The starting design is a minibinder of 86 residues, with two helices joined by a loop rich in serine. Set against its target, a bacterial ATP-dependent DNA ligase, it finds no position that can be modelled with confidence. All structures and binding effects here are predictions from computer-built interfaces, not measurements.

Target sequence: MRGDWWKWKLDPLAVDAVLVYAQSGSGRRASLFTDYTFAVWHDGALVPFCKAYSGLTDAELAEVDRFVRAHTLERFGPVRAVTPELVFEIGFEGIARSRRHKSGVAVRFPRILRWRRDKQPEGADHLSALEVLLGA

Starting binder sequence: QDRLEERRELLEELEDNFRDLKRSKNRILRAAARFNRNGNDDFDGSSSGYSSSSYSRRLSIMMALFEMELDDVEDYQEEIRRLLLQ

A model of the two together, with the target as the first chain:
Amino acid sequence: MRGDWWKWKLDPLAVDAVLVYAQSGSGRRASLFTDYTFAVWHDGALVPFCKAYSGLTDAELAEVDRFVRAHTLERFGPVRAVTPELVFEIGFEGIARSRRHKSGVAVRFPRILRWRRDKQPEGADHLSALEVLLGA
Amino acid sequence: QDRLEERRELLEELEDNFRDLKRSKNRILRAAARFNRNGNDDFDGSSSGYSSSSYSRRLSIMMALFEMELDDVEDYQEEIRRLLLQ
């Protein structure tokens, strides 16, 4: 029963990252901001490295949606830049170098593992943590 | 047989998601064009400052978000195709 990535139950790779952008969802979630972009630290700045859509309960989604609406720094059509305060543990099944992104990496099948309410944004991981995982 | 049907259904879902990404890209590009209309800088660095800087940053952010969505769709398509060929 190996080989099916959608049946994967292990979480081999993870980093703590800061929520920086949110977008409205589709379908019955079109009224909520549920498509999230996460960033890690590099040279004193937050650099986006992935998007994730899953991993939060409905109650957590509602709470994050309220935060996004109350703490929007800028709006670009369906996208909101949010105050970088919330930290989440992001798990993924693989990582590779990528010239497509400013982070220099692309992660496979990212998902939110948990909300790190215990961390301030300064406690999120750095790009170097992702680079260490490239050798894994 | 049930695994093959599940895999085919997932591939169809990914193709639908890819079509949705193309529509989203077009919406983002049209929105960026509206923000940069009518006398804003052309990215050549002349002293229009305020609107040129804002447009360039917004476009960069939107394109980065779009590239991440493309990676996700491509990863799913590659994995599903691999499973179908087993």
């Amino acid at each position: 029963m190996r080989g099916d990535w959608w049946k994967w139950k292990l979480d081999p790779l993870a980093v703590d990252a800061v929520l920086v952008y949110a977008q409205s969802g589709s379908g019955r979630r079109a009224s909520l901001f549920t498509d999230y972009t996460f960033a890690v630290w590099h040279d004193g700045a937050l650099v986006p490295f992935c998007k994730a859509y899953s991993g939060l309960t409905d109650a957590e989604l509602a709470e994050v949606d309220r935060f996004v609406r109350a703490h929007t720094l800028e709006r670009f059509g369906p996208v909101r830049a949010v105050t970088p305060e919330l930290v989440f543990e992001i798990g993924f099944e693989g990582i590779a170098r990528s010239r497509r992104h400013k982070s220099g990496v692309a992660v496979r099948f990212p998902r939110i593992l948990r909300w790190r309410r215990d961390k301030q944004p300064e406690g999120a991981d750095h790009l170097s943590a992702l680079e260490v995982l490239l050798g894994a | 047989q049930d695994r093959l049907e599940e895999r085919r259904e997932l591939l169809e879902e990914l193709e639908d998601n890819f079509r949705d990404l193309k529509r989203s890209k077009n919406r983002i590009l049209r929105a960026a064009a509206r923000f940069n209309r009518n006398g804003n800088d052309d990215f050549d660095g002349s002293s229009s400052g305020y609107s040129s800087s804002s447009y360039s940053r917004r476009l960069s952010i939107m394109m980065a978000l779009f590239e991440m969505e493309l990676d996700d769709v491509e990863d799913y398509q590659e994995e599903i195709r691999r499973l179908l060929l087993q």

Each trial changes the working design, meaning the best binder so far. Changes always refer to binder residues.

## Trial 1: R30E

The model says R30E leaves the interface about as it was. The change reverses a charge in the first helix, but neither version docks convincingly, so there are no reliable contacts to compare. The starting sequence remains the working design.

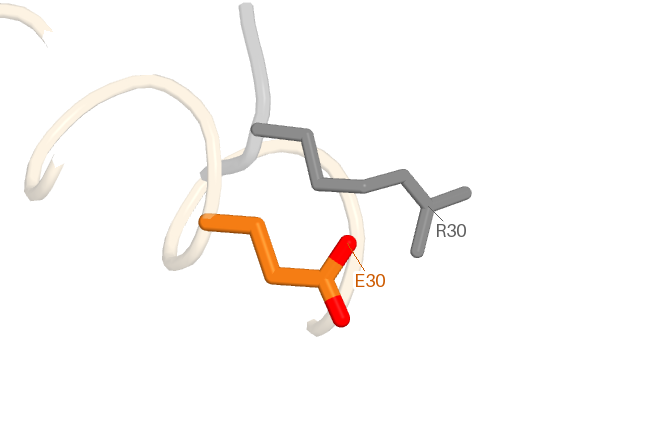
R30E with the old binder laid onto the new pose, the old side chain gray and the new one orange; target residues, blue in these close-ups, are too distant to appear. Only one of the repeated predictions is pictured each time, with dashes for its possible hydrogen bonds; the description keeps to bonds found in a majority of the models.

## Trial 2: D75E

With D75E, the binder is predicted to hold the target less well. Glutamate keeps the negative charge at this second-helix position and extends it by one carbon. Placement is uncertain both before and after, so contacts cannot explain the decline. D75 stays.

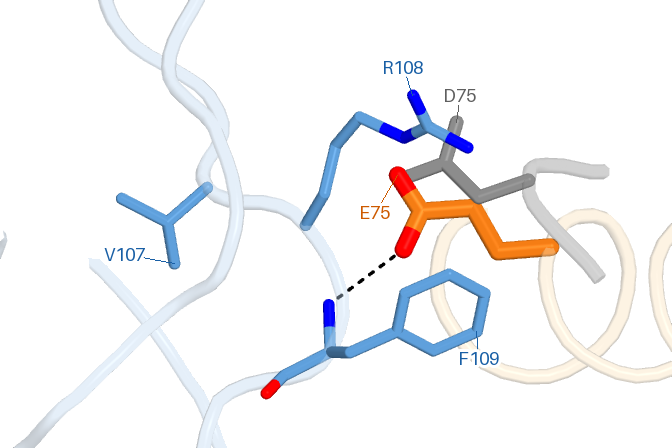
D75E with target residues V107, R108 and F109.

## Trial 3: R82N

The R82N variant's predicted engagement with the target stays roughly level. A long, positive side chain near the end of the second helix becomes short and neutral, and the binder still has no settled position. The change is not kept.

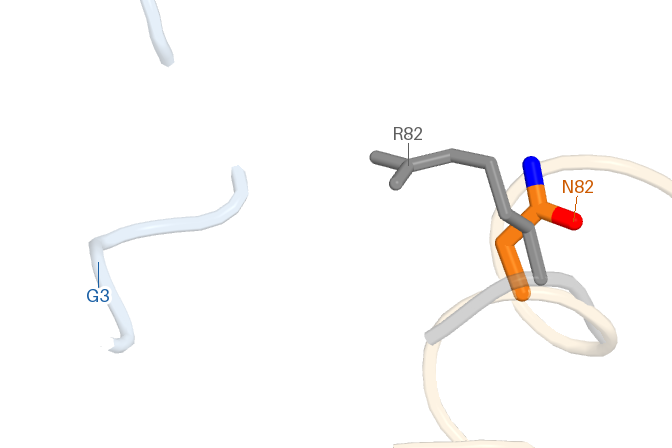
R82N with target residue G3.

## Trial 4: D20M

The modelled interface for D20M is far better than that of the working design. The binder now takes a definite pose, with M20 in the first helix brushing the target's Q23, S24, S26 and P78. Such light contact hardly explains so large a gain. Possibly it helps to remove a charge that is costly to bury, and methionine also favors a helix more than aspartate does. D20M is carried forward.

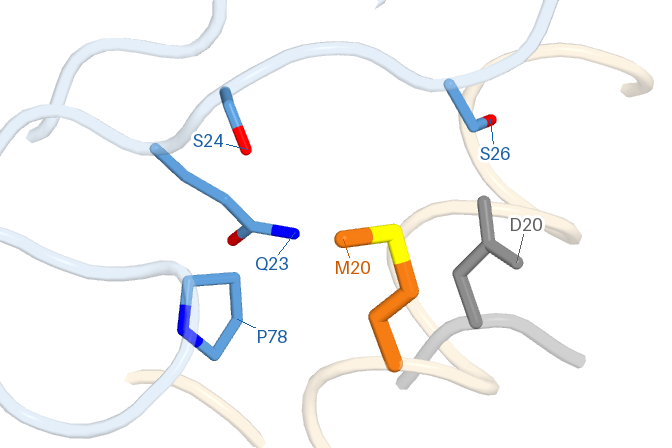
D20M with target residues Q23, S24, S26 and P78, the old binder laid onto the new pose.

## Trial 5: N17W

N17W brings a steep fall in predicted affinity. In the first helix, N17 makes a backbone hydrogen bond with the target's Q23 and also hydrogen-bonds to its D35. Tryptophan finds no lasting partner, and the binder shifts. A bulky ring probably cannot stand in for a small amide in this polar spot, so N17 stays.

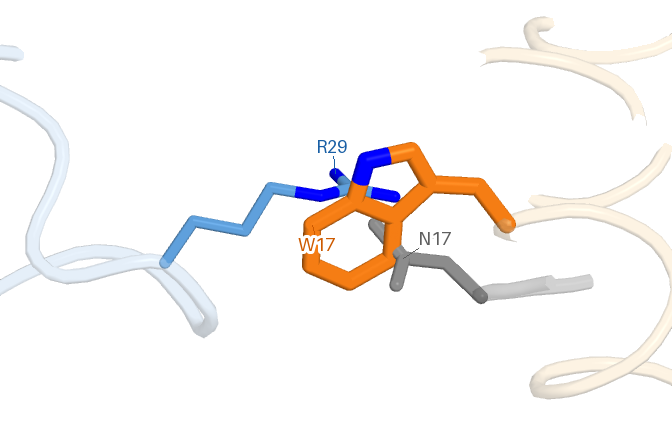
N17W with target residue R29, the old binder laid onto the new pose.

## Trial 6: N17H/E67D/E74K/E78Y

The calculations indicate that N17H/E67D/E74K/E78Y strongly disfavors the complex. The binder no longer docks reliably. Beforehand, N17 has its hydrogen bonds, while in the second helix E78 forms a salt bridge with the target's R108, E67 grazes its R100 and H101, and the binder's E74 has no regular partner. Losing the bonds at 17 or 78 could matter, but the four changes cannot be separated. None is kept.

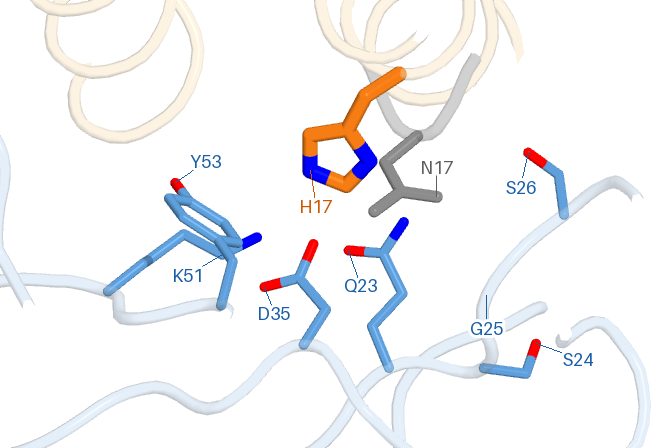
N17H with target residues including Q23, S26 and D35, the variant laid onto the earlier design's pose.

## Trial 7: R58Q/L65I/E67G/L70A

The model says R58Q/L65I/E67G/L70A strengthens the interface. All four lie in the second helix. Q58 rests against the target's F76, as arginine did. At 65, leucine lies against the target's T37 and V79, whereas isoleucine keeps V79 and meets Y21 and K51. G67 remains at the fringe of the target's R100 and H101, and A70 just reaches R100, with which leucine had no steady contact.

The branched isoleucine may fit this patch better, but no single change can be credited. All four join the working design.

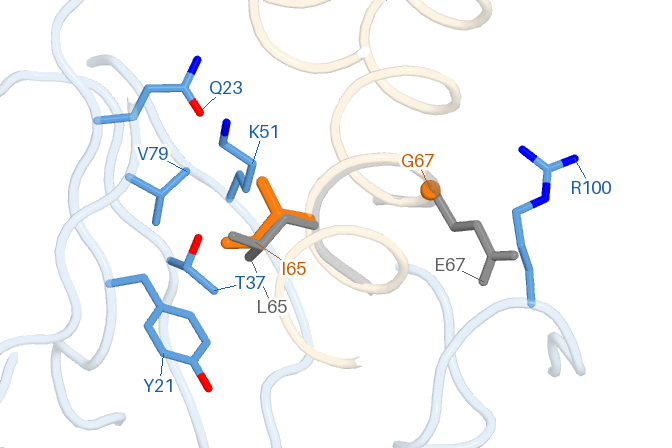
L65I and E67G with target residues Y21, Q23, T37, K51, V79 and R100.

## Trial 8: D72Y

With D72Y, the binder is expected to hold the target more tightly. In the second helix, D72 touches and hydrogen-bonds to the target's Y53. Tyrosine lies against the target's K51, Y53 and P110 and hydrogen-bonds to the K51 backbone. It probably suits the site because it offers a broad nonpolar face along with a polar tip.

The binder also shifts. Its L14 leaves the target's Y53, and its N17 gives up bonds to the target's D35 and S26 backbone. Meanwhile the binder's E13 settles on the target's N-terminus, touching R2 and hydrogen-bonding to the backbone of G3 and D4. D72Y is carried forward.

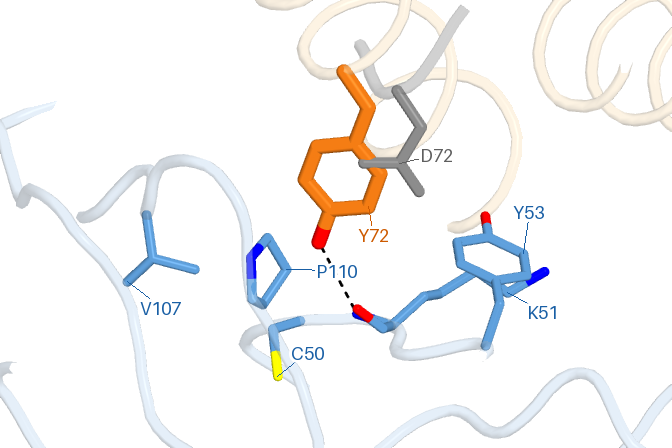
D72Y with target residues C50, K51, Y53, V107 and P110.

## Trial 9: M68F

The M68F variant's predicted engagement drops sharply. M68, in the second helix, lies along the target's strand at P48, F49 and C50. Phenylalanine keeps these neighbors and adds K51 and H101, yet the binder's E13 loses the N-terminus. A rigid ring may fit less comfortably than flexible methionine: touching more residues need not mean fitting better. M68 stays.

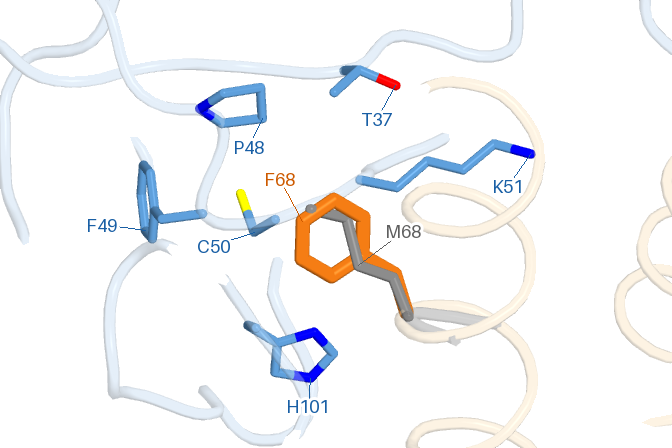
M68F with target residues including P48, F49, C50, K51 and H101.

## Trial 10: S46P

The modelled interface for S46P is far worse than that of the working design. Neither serine nor proline at this loop position keeps contact with the target, so local contacts offer no explanation. The binder moves, its N17 returning to the target's S26 and D35 as its E13 leaves the N-terminus. Proline restricts the backbone and might alter how the helices are presented. S46 stays.

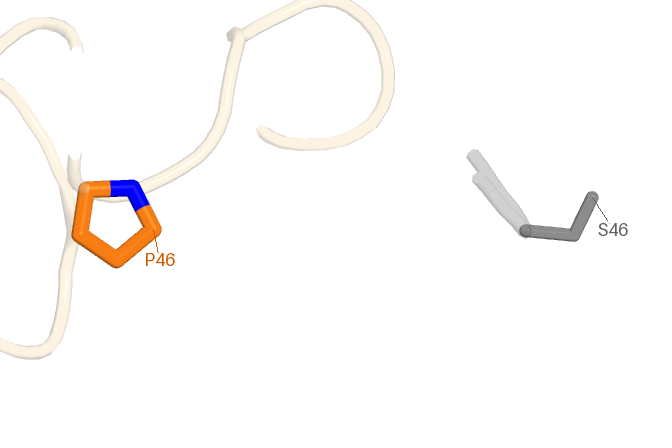
S46P with the old binder laid onto the new pose and no target residue near enough to draw.

## Trial 11: L14I/R23Y/Y76W/E79D

Predicted affinity falls a long way with L14I/R23Y/Y76W/E79D. In the first helix, position 14 moves from the target's W5 to its Y53, and position 23 loses a glancing contact with its S26. In the second, the binder's Y76 touches and hydrogen-bonds to the target's W5, and E79 forms a salt bridge with its K7. Both replacements keep only the contact with the target's F109.

The pose shifts and E13 lets go. Weaker anchoring around the target's W5 and K7 is a plausible cause, though no change is tested alone. All are dropped.

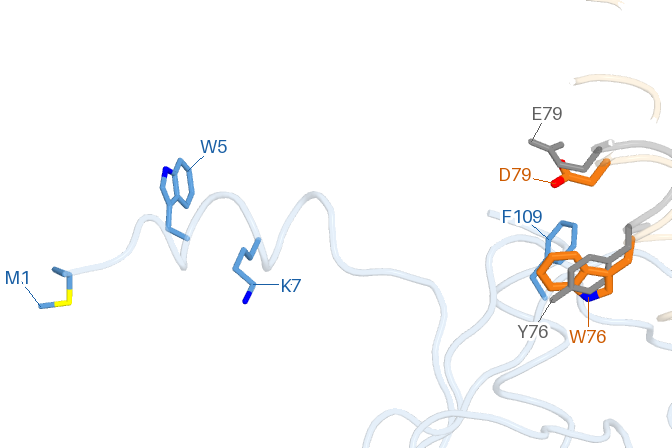
Y76W and E79D with target residues M1, W5, K7 and F109.

## Trial 12: I61L

The calculations indicate that I61L disfavors the complex. Both side chains sit in the second helix against the target's Y21 and F76, but with leucine the binder's nearby I65 loses touch with the target's Q23. The two isomers differ in where they branch, which suggests that this aromatic patch is sensitive to shape. I61 stays.

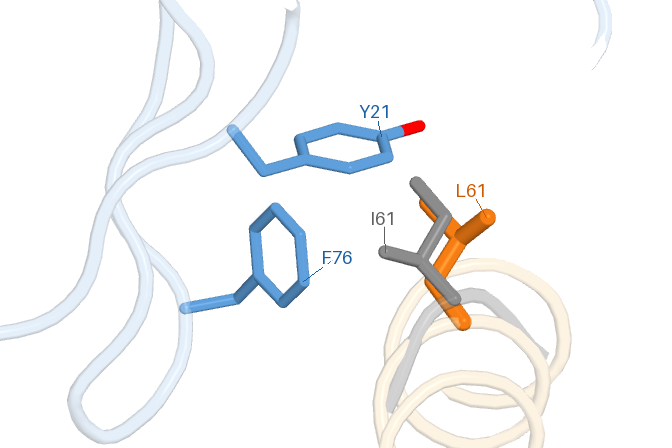
I61L with target residues Y21 and F76.

## Trial 13: Y76K

The model says Y76K greatly weakens the interface. The binder's tyrosine lies against the target's W5 and F109 and hydrogen-bonds to W5, while lysine holds neither. The pose shifts, and a new salt bridge from the binder's E74 to the target's R100 comes with the loss of E13's contacts. A flexible, charged chain is probably a poor substitute for a ring between aromatic neighbors. Y76 stays.

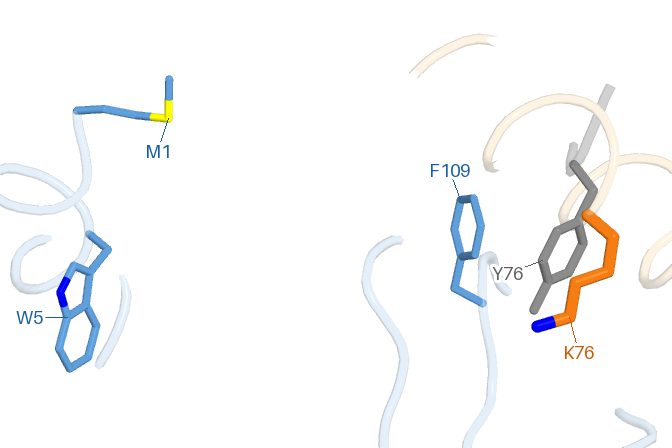
Y76K with target residues M1, W5 and F109.

## Trial 14: L21F

With L21F, the binder is predicted to bind much less avidly. In the first helix, L21 nestles against the target's M1 and Y53, but phenylalanine makes no lasting contact. The binder's E13 loses the N-terminus, and its E69 ends up near the target's D35, a like charge. The ring may be too large for the space that leucine fills. L21 stays.

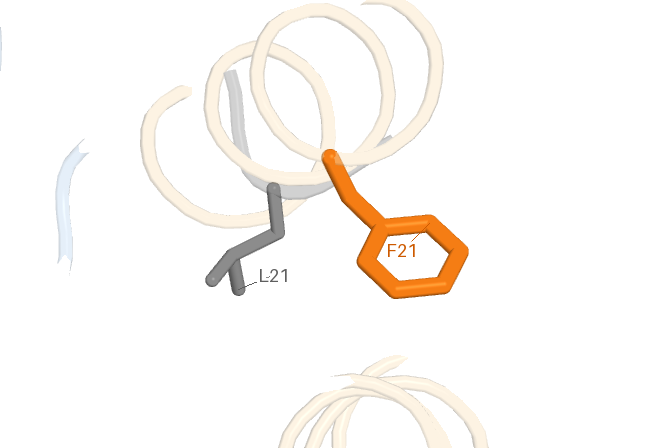
L21F with the old binder laid onto the new pose and no target residue within drawing range.

## Trial 15: S54K/R57K/Q58M/D71L

The S54K/R57K/Q58M/D71L variant's computed engagement fades markedly. Along the second helix, position 54 stays clear of the target, and K57 preserves arginine's salt bridge with the target's E74. M58 still touches the target's F76 but lacks glutamine's hydrogen bond to E74. L71 merely rests on the target's H101, where aspartate hydrogen-bonds to it and forms a salt bridge with R100.

The binder shifts and E13 detaches. The lost polar bonds are reasonable suspects, though their effects cannot be told apart. The set is discarded.

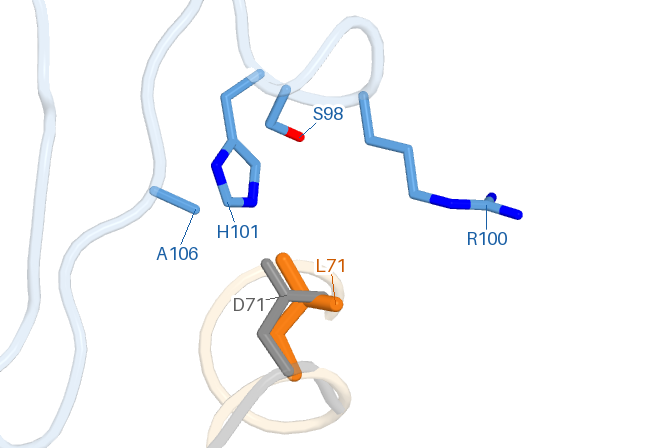
D71L with target residues S98, R100, H101 and A106.

## Trial 16: L14F/Q58V/D75E/E78A

The modelled interface for L14F/Q58V/D75E/E78A falls far below that of the working design. No trustworthy pose remains. Before the changes, the binder's L14 touches the target's W5, Q58 meets its E74 and F76, and both D75 and E78 form salt bridges with its R108. Alanine cannot make such a bridge, and D75E alone was unfavorable in the starting design, but the cause here is unresolved. None is kept.

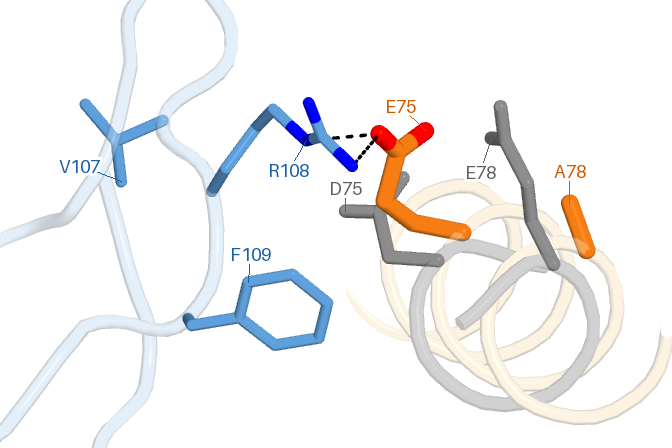
D75E and E78A with target residues V107, R108 and F109.

## Trial 17: I28M/Q58F/D71T/D75F

I28M/Q58F/D71T/D75F lowers the predicted affinity considerably. In the first helix, M28 loses isoleucine's contact with the target's P78. F58 keeps the target's F76 but not the hydrogen bond to its E74. T71 hydrogen-bonds to the target's R100 and H101, and F75 spreads over its A106 through F109, but both give up salt bridges, to R100 and R108 respectively.

Again the pose shifts and E13 comes away. Extra nonpolar contact may not repay the lost charge pairing, although the blame cannot be assigned. The working design is unchanged.

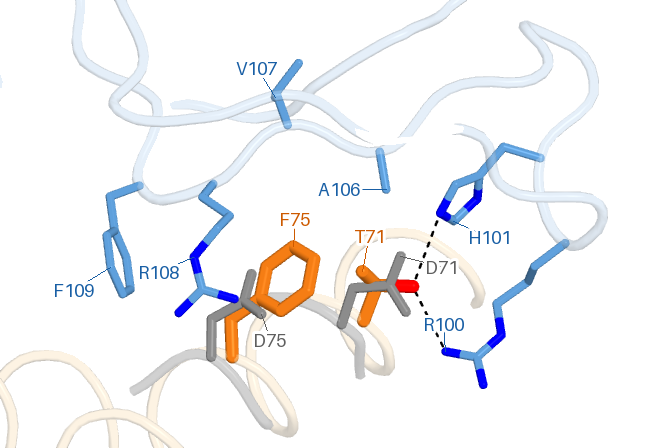
D75F and D71T with target residues including R100, H101, R108 and F109.

## Trial 18: R82E

The calculations indicate that R82E heavily disfavors the complex. The binder's R82 sits near the target's K7, another positive charge, so glutamate might seem a natural partner. Yet E82 makes no stable contact, the binder shifts, and E13 loses the N-terminus. Local contacts do not explain this result, and R82 stays.

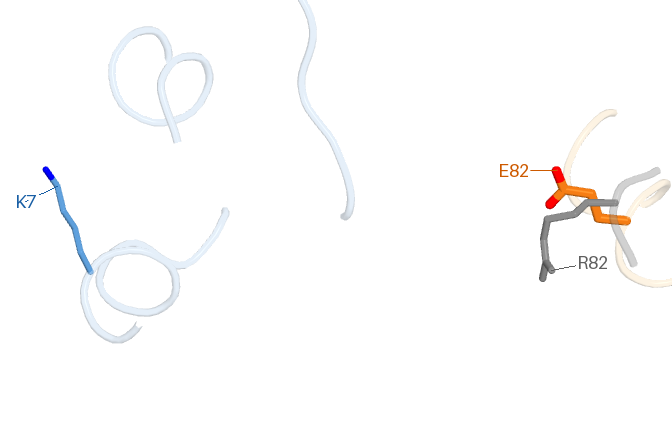
R82E with target residue K7.

## The resulting design

The best design is the one from trial 8, carrying D20M/R58Q/L65I/E67G/L70A/D72Y. Its predicted binding is far better than that of the starting design, and its interface is modelled with confidence.

Final binder sequence: QDRLEERRELLEELEDNFRMLKRSKNRILRAAARFNRNGNDDFDGSSSGYSSSSYSRQLSIMMAIFGMEADYVEDYQEEIRRLLLQ

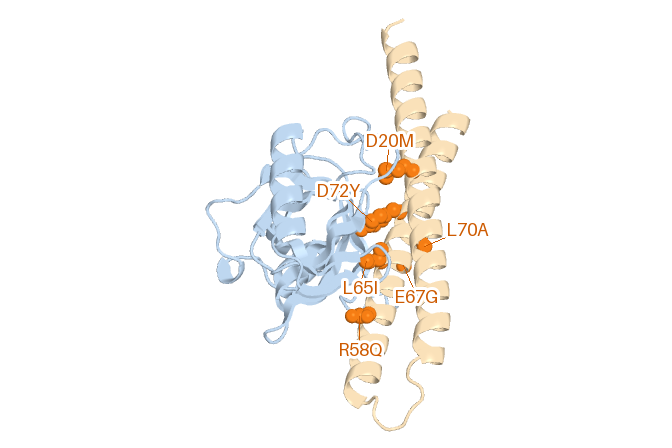
The whole final complex, with the target pale blue, the binder pale orange and side chains that differ from the start as orange spheres.

## What this target wants

The predictions favor two helices presenting well-fitted nonpolar and aromatic side chains. In the first helix, M20 and L21 cover the target's M1 and Y53, while L10 and L14 meet its W5. In the second, isoleucine at 61 suits the target's Y21 and F76, I65 lies on its Q23, K51 and V79, and flexible M68 follows its strand from P48 to C50. Tyrosine is favored at 72, against the target's K51, Y53 and P110, and at 76, against its W5 and F109, each adding a hydrogen bond.

Around this core, the favored design pairs acidic side chains with the target's basic ones: binder E69 with K51, D71 with R100, D75 and E78 with R108, and E79 with K7. The binder's R57 and Q58 engage the target's E74. Support for these pairings is less direct, since it comes mostly from the final model and from grouped changes. The binder's E13 bonds to the target's N-terminal backbone disappear in most of the poorer later variants, though that may be a symptom rather than a cause.

The predictions argue against aspartate at binder positions 20 and 72, bulky rings at 17, 21 and 68, leucine at 61, lysine at 76, proline at 46 and glutamate at 82. They favor side chains that preserve the fit of both helices over those that simply touch more of the target.